The target is an Asp23/Gls24 family envelope stress response protein from Micromonospora, or possibly one domain of it.

Target sequence: MTAHPPTVPGVALPEPIIDAATVARIATETARQVDGVCAVNPASVRLHDQSVGLDLHLITWYGHNVAAVAETVRAAVADRITTSTGLTVVTVTVTVDDLLVPGVDGG

The starting binder is a 73-residue minibinder: QRTLEIPSRRAPGSNIIAEIDEINGIEYVSIFRVNPKTGEKEETNRGRLASLKDGILEVIIDDVILRLPYTLQ

In silico complex, binder last:
Amino acid sequence: MTAHPPTVPGVALPEPIIDAATVARIATETARQVDGVCAVNPASVRLHDQSVGLDLHLITWYGHNVAAVAETVRAAVADRITTSTGLTVVTVTVTVDDLLVPGVDGG
Amino acid sequence: QRTLEIPSRRAPGSNIIAEIDEINGIEYVSIFRVNPKTGEKEETNRGRLASLKDGILEVIIDDVILRLPYTLQ
Repeated sequence: MTAHPPTVPGVALPEPIIDAATVARIATETARQVDGVCAVNPASVRLHDQSVGLDLHLITWYGHNVAAVAETVRAAVADRITTSTGLTVVTVTVTVDDLLVPGVDGG
Repeated sequence: QRTLEIPSRRAPGSNIIAEIDEINGIEYVSIFRVNPKTGEKEETNRGRLASLKDGILEVIIDDVILRLPYTLQ
């Protein structure tokens, strides 16, 4: 018979709470790194229990196939959120809100 | 066939146009960049017309929606 001693944390913090702002930041930073993405507008995040849905809004460079860019973004964001937070990503939708031409507006 | 100008607030004078055509009763949208010196058009994206109203063009390209402002002639 053994009693389990109480855990004595040195500097134990409460388990972190994953909130919508954190998910949005991860999604935005991940999307911004994808080839063809010029900028990322604010994302909409829906957290429910252990599931997350995302609506992403991109500005892409002209000359890229927007469907191919969007697929790469969707896959990369879903993977990064899963590995970083453990949440189940149930949807990632992508809308492209603008096309920019390199070298015309500062580019 | 209808042609729309696609302005960009970050790249004025970008020479992007959208051409709407119809094949077998289905409306399609092609996005081109026009070379201002030669007039040549380079198509980079094509999808189905989803909406054209209130100054916004929506095009469905596979699973993504491309939403662009447009102006009429």

The site comprises a target strand around V94 to L100, a loop from Y62 to N65, and the helix beginning at V66. The binder's seventh strand pairs with the target strand, while its loops and other strands surround target Y62 and V101. All structures are modeled, so every effect on binding is a prediction rather than a measurement. Changes always refer to binder residues.

Introduced into the starting design, R33F produces a predicted loss in binding. This third-strand position keeps its backbone hydrogen bond and packing with target Y62, and the ring also reaches target V101, while binder A11 leaves target V104. The added hydrophobic contact apparently does not compensate for losing arginine.

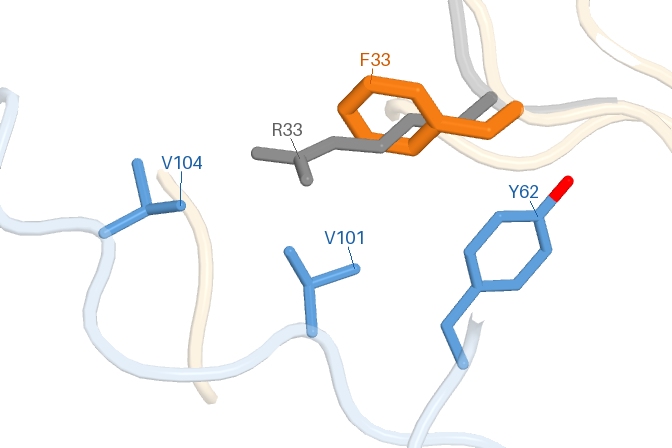
R33F beside target Y62, V101 and V104, with the old side chain gray, the new one orange and target residues blue. Throughout, dashed lines are the polar contacts of just the one model drawn; the text counts only contacts that most of the models share.

With S8Y/I16M/F32Y/L66Y, predicted affinity worsens sharply. The variant cannot be placed reliably on the target, so its contacts are unknown. Binder L66 originally rests against target V96 and L99, where tyrosine may be too bulky, but any of the changes could be responsible.

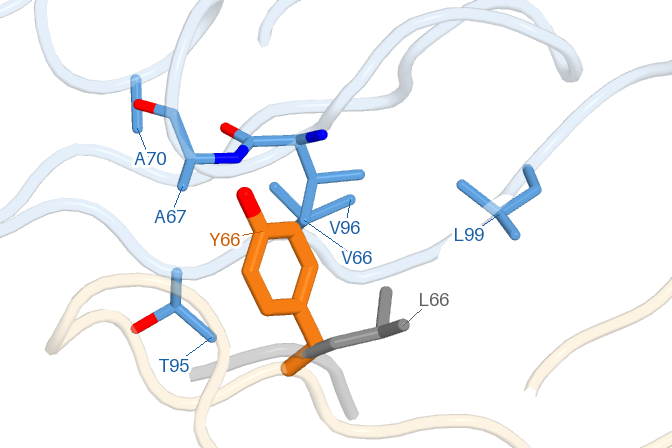
L66Y, with the variant overlaid on the earlier pose, near target V66, V96 and L99.

The computed effect of N45F is strongly detrimental. The loop asparagine hydrogen-bonds to the backbone of target H64 and V66. Phenylalanine packs more widely, against target Y62, H64, V66 and L99, but cannot make those bonds, and binder I61 loses target V66. This spot appears to need a polar partner.

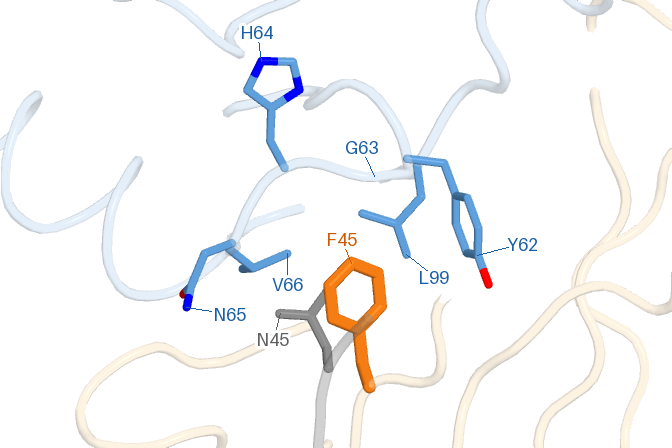
N45F among target Y62, H64, V66 and L99.

R9K/F32A/R33D/R67M looks like a step backward in the model. Binder K9 gains a salt bridge to target D98, and M67 preserves the strand pairing. However, D33 lacks the backbone bond to target Y62, which A32 now makes, and binder T44 loses that tyrosine. The cost may lie in this rearrangement.

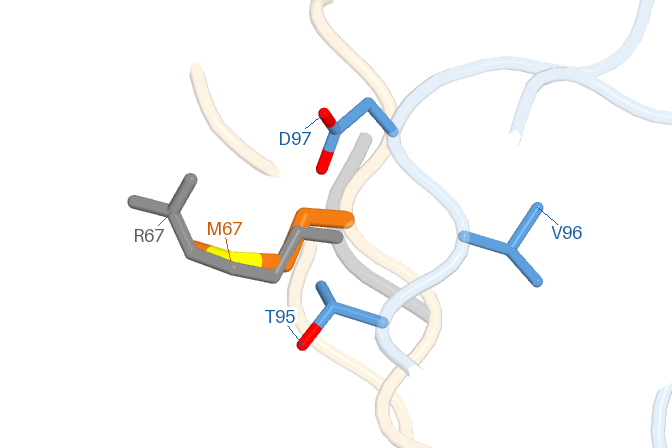
R67M beside target T95, V96 and D97.

Variant R10Q/E42Q/L66I/L68I is predicted to lower affinity greatly. Both glutamines keep their predecessors' contacts. On the pairing strand, both isoleucines lose target L99, and I66 exchanges target V96 for V66. Branching near the backbone may spoil the leucines' fit, although neither change is isolated.

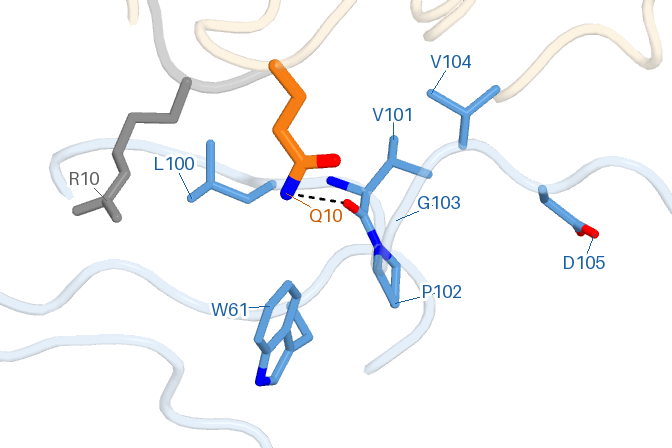
R10Q near target W61, L100 and V101.

R10N produces a predicted gain in binding and is carried into the working design. The shorter loop residue still packs against target L100 and adds a hydrogen bond to the backbone of target V101. Binder A11 and R33 also reach V101, though T44 loses its bond to target Y62. The small amide probably helps seat the loop.

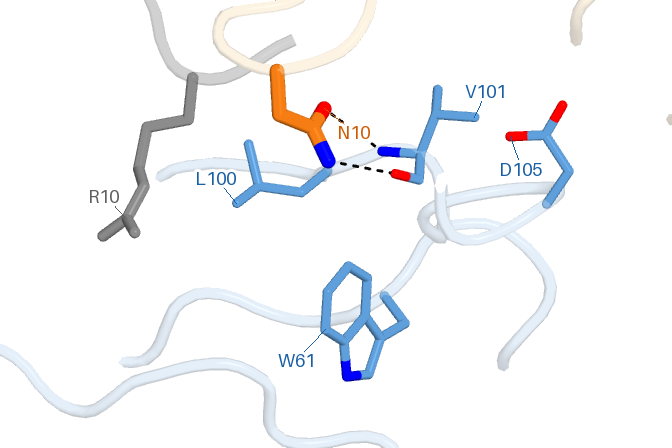
R10N beside target L100 and V101.

With F32A/D63F/V64Y/R67K, computed affinity worsens. F63 gives up a salt bridge to target R74 and finds no lasting partner. Y64 gains a hydrogen bond to target E71 but loses target V66, while the other changed positions behave as before. The lost charge pair and displaced packing are both plausible causes.

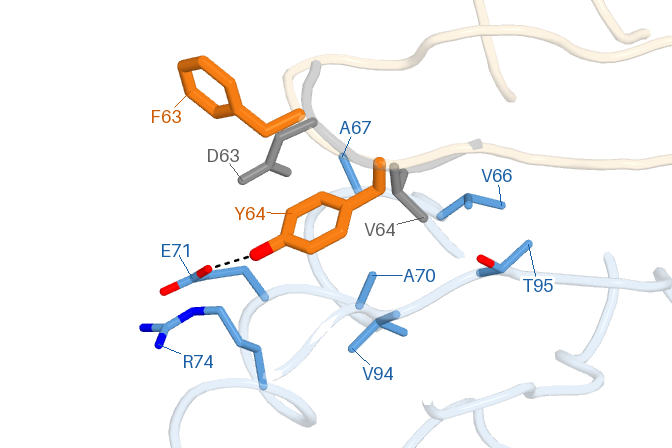
V64Y and D63F near target V66, A70, E71 and R74.

The predicted effect of P69L is neutral, and the change is not retained. Proline only grazes target D97, and leucine makes no persistent contact, which suggests a peripheral position. Binder N10 and A11 lose contacts with target V101 without evident cost.

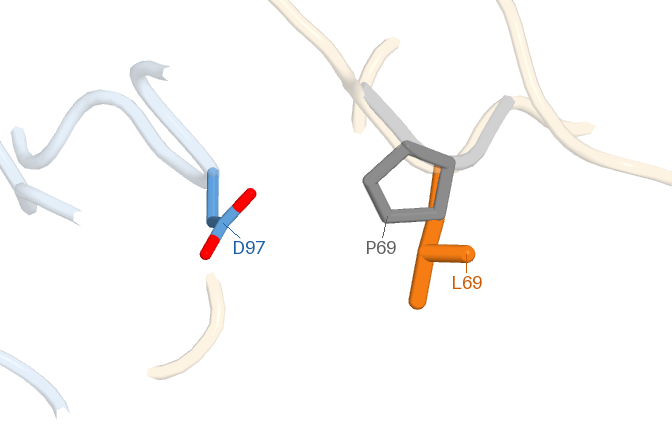
P69L near target D97.

R33D, this time alone, looks like a large step backward in the model. Aspartate retains the contacts with target Y62 but no longer reaches target V101. That small difference hardly explains the result, and reversing the charge against an acidic target may contribute.

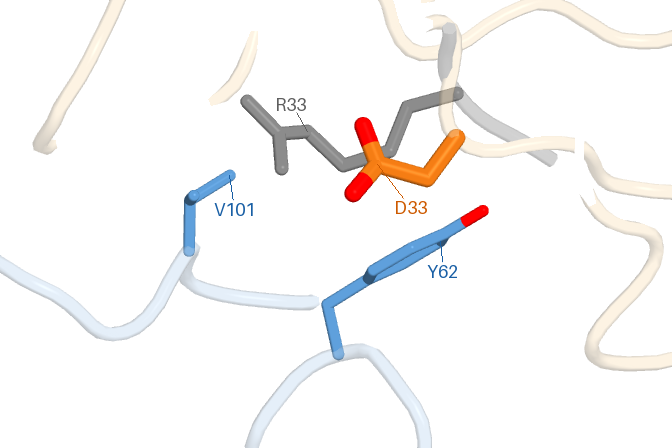
R33D beside target Y62 and V101.

Variant R2I/E5R/R33Q/I65L is predicted to lower affinity. Binder positions 2 and 5 lie away from the interface, Q33 keeps the arginine's contacts, and L65 adds a backbone bond to target V94 and packing on T95. These contacts do not explain the loss, though R33 is again replaced.

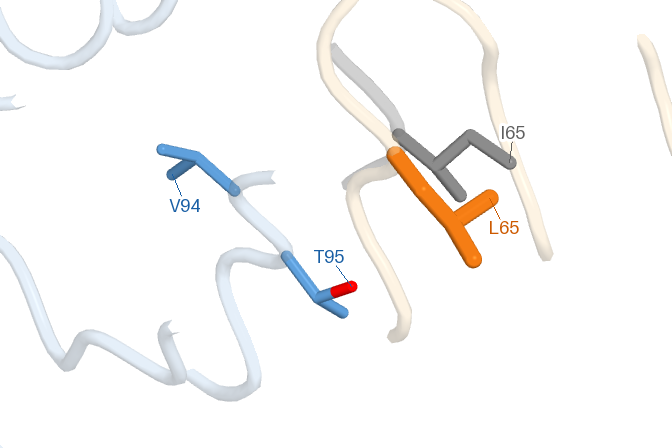
I65L beside target V94 and T95.

Introduced into the working design, R9E produces a predicted loss in binding. The loop arginine forms a salt bridge with target D98, whereas glutamate has no stable partner. Binder N10 and A11 also lose their hold around target L100 and V101, suggesting that charge repulsion shifts the loop.

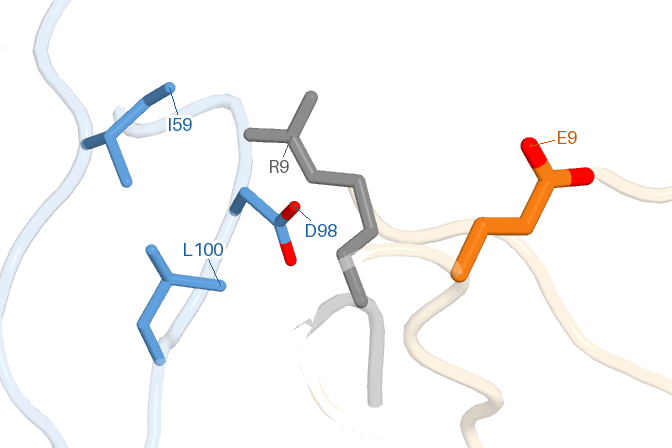
R9E near target I59, D98 and L100.

With S8V/R9H/E43R/L68Q, modeled affinity worsens. V8 and H9 both pack on target L100, but the salt bridge to target D98 disappears. Q68 also leaves D98 while bonding to the backbone of target L99, and R43 points to no partner. Weaker engagement of D98 may outweigh a new salt bridge between binder R67 and target D97.

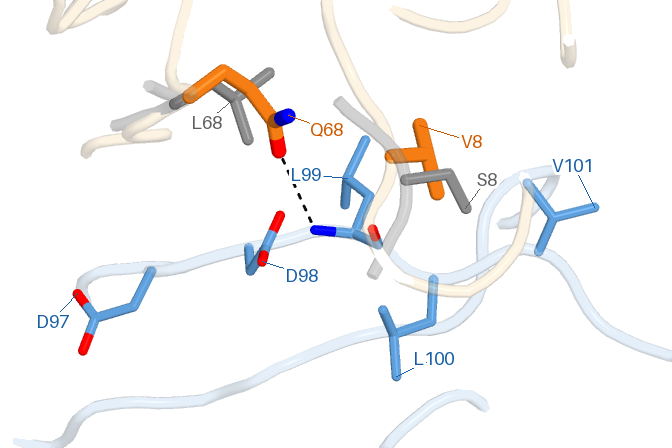
L68Q and S8V near target D98, L99 and L100.

The computed effect of R33Y is detrimental. Tyrosine reproduces the contacts with target Y62 and V101, and only the packing of binder T44 on target G63 is lost. Since aromatic and acidic replacements both fare poorly, arginine's charge or flexibility may matter in ways the contacts do not show.

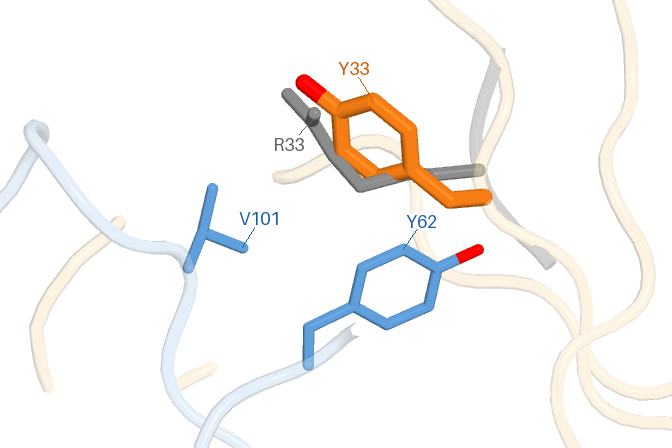
R33Y beside target Y62 and V101.

G13R/F32V/D62K/I65K looks like an improvement in the model, and all four changes join the working design. K65 adds a backbone bond to target V94 and packs on T95, K62 stays against target A67, and R13 and V32 make little or no contact. L65 made the same strand contacts in a losing variant, so they are unlikely to be the whole explanation. Added positive charge may suit the acidic target, but no single change can be credited.

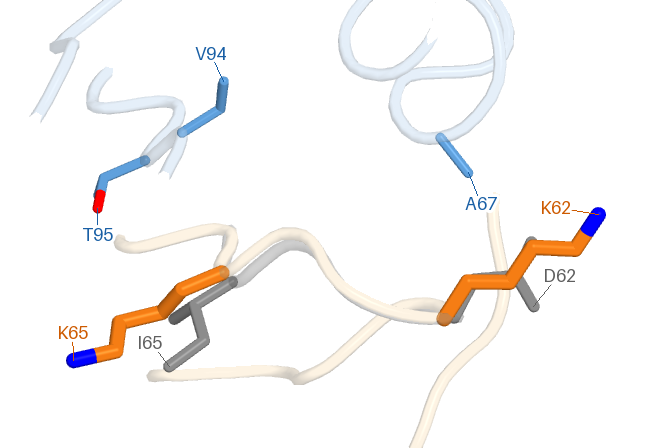
I65K and D62K near target A67, V94 and T95.

Variant R67W is predicted to lower affinity. Tryptophan preserves the backbone pairing with target V96 and adds packing on target H57, T95 and D97, while binder V64 loses target A67. The large ring may displace the strand, or the arginine's charge near D97 may be missed.

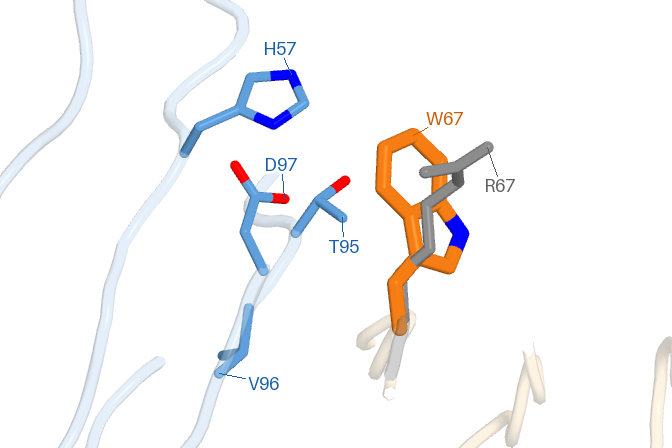
R67W beside target H57, T95 and D97.

A11R/K65R/R67H/L68M produces a large predicted loss in binding. R11 abandons target V101 and V104, R65 loses target V94 and T95, and M68 leaves target D98, although H67 keeps its pairing. Binder residues 8 to 10 also lose contacts, so loop and strand seem to loosen together.

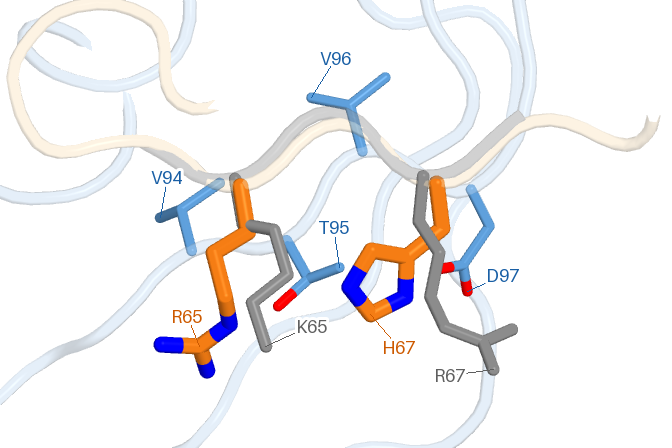
R67H and K65R along target V94 to D97.

With T44H, predicted affinity improves, and the change is kept. Threonine packs on and hydrogen-bonds to target Y62. Histidine keeps the packing, extends it to target G63, and bonds to the G63 backbone, while its own backbone bonds to target N65. Binder I31 and E42 also gain contacts with Y62. A ring that can both pack and hydrogen-bond appears well suited to this loop.

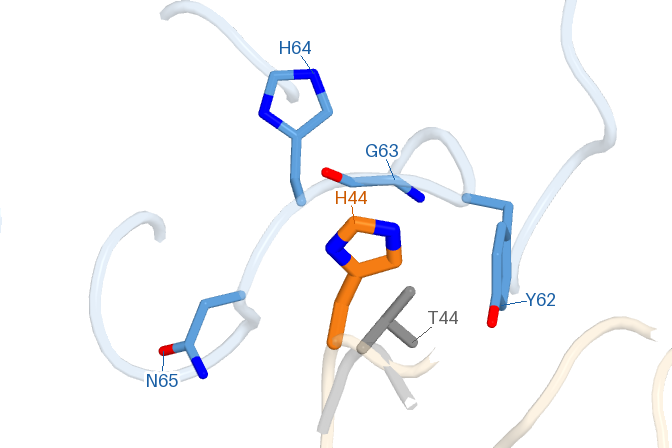
T44H beside target Y62, G63, H64 and N65.

The best design overall carries R10N/G13R/F32V/T44H/D62K/I65K. It is predicted to bind far better than the starting design, with a confidently modeled interface.

Final sequence: QRTLEIPSRNAPRSNIIAEIDEINGIEYVSIVRVNPKTGEKEEHNRGRLASLKDGILEVIIKDVKLRLPYTLQ

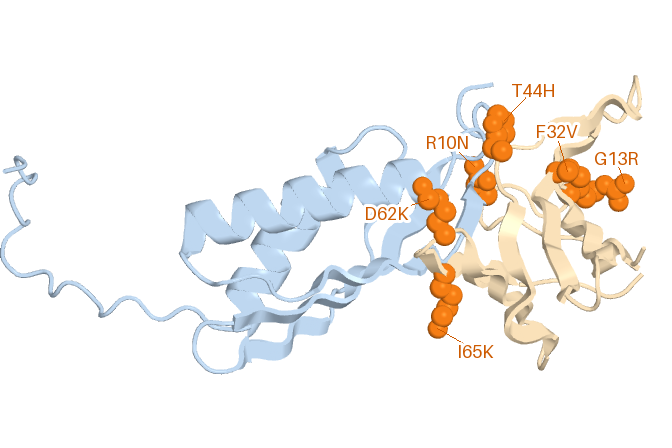
The final complex, with the target pale blue, the binder pale orange and side chains that differ from the start shown as orange spheres.

The predictions favor a binder that pairs its backbone with target V94 and V96 through positions 65 and 67, here lysine and arginine. Binder V64, L66 and L68 supply aliphatic packing against the target's helix and strand. Around the target's Y62 loop, the models prefer arginine at binder position 33 and side chains able to bond to exposed backbone at 44 and 45, namely histidine and asparagine. At target D98 to V104, they favor a positive residue at binder position 9 and asparagine at 10, with a small alanine at 11 and the salt bridge from binder D63 to target R74 retained as well.

The predictions disfavor acidic residues at binder positions 9 and 33, and aromatic replacements at 33, 45 and 67, even when these add packing. Disturbing the strand leucines also appears risky, although that evidence comes only from combined changes.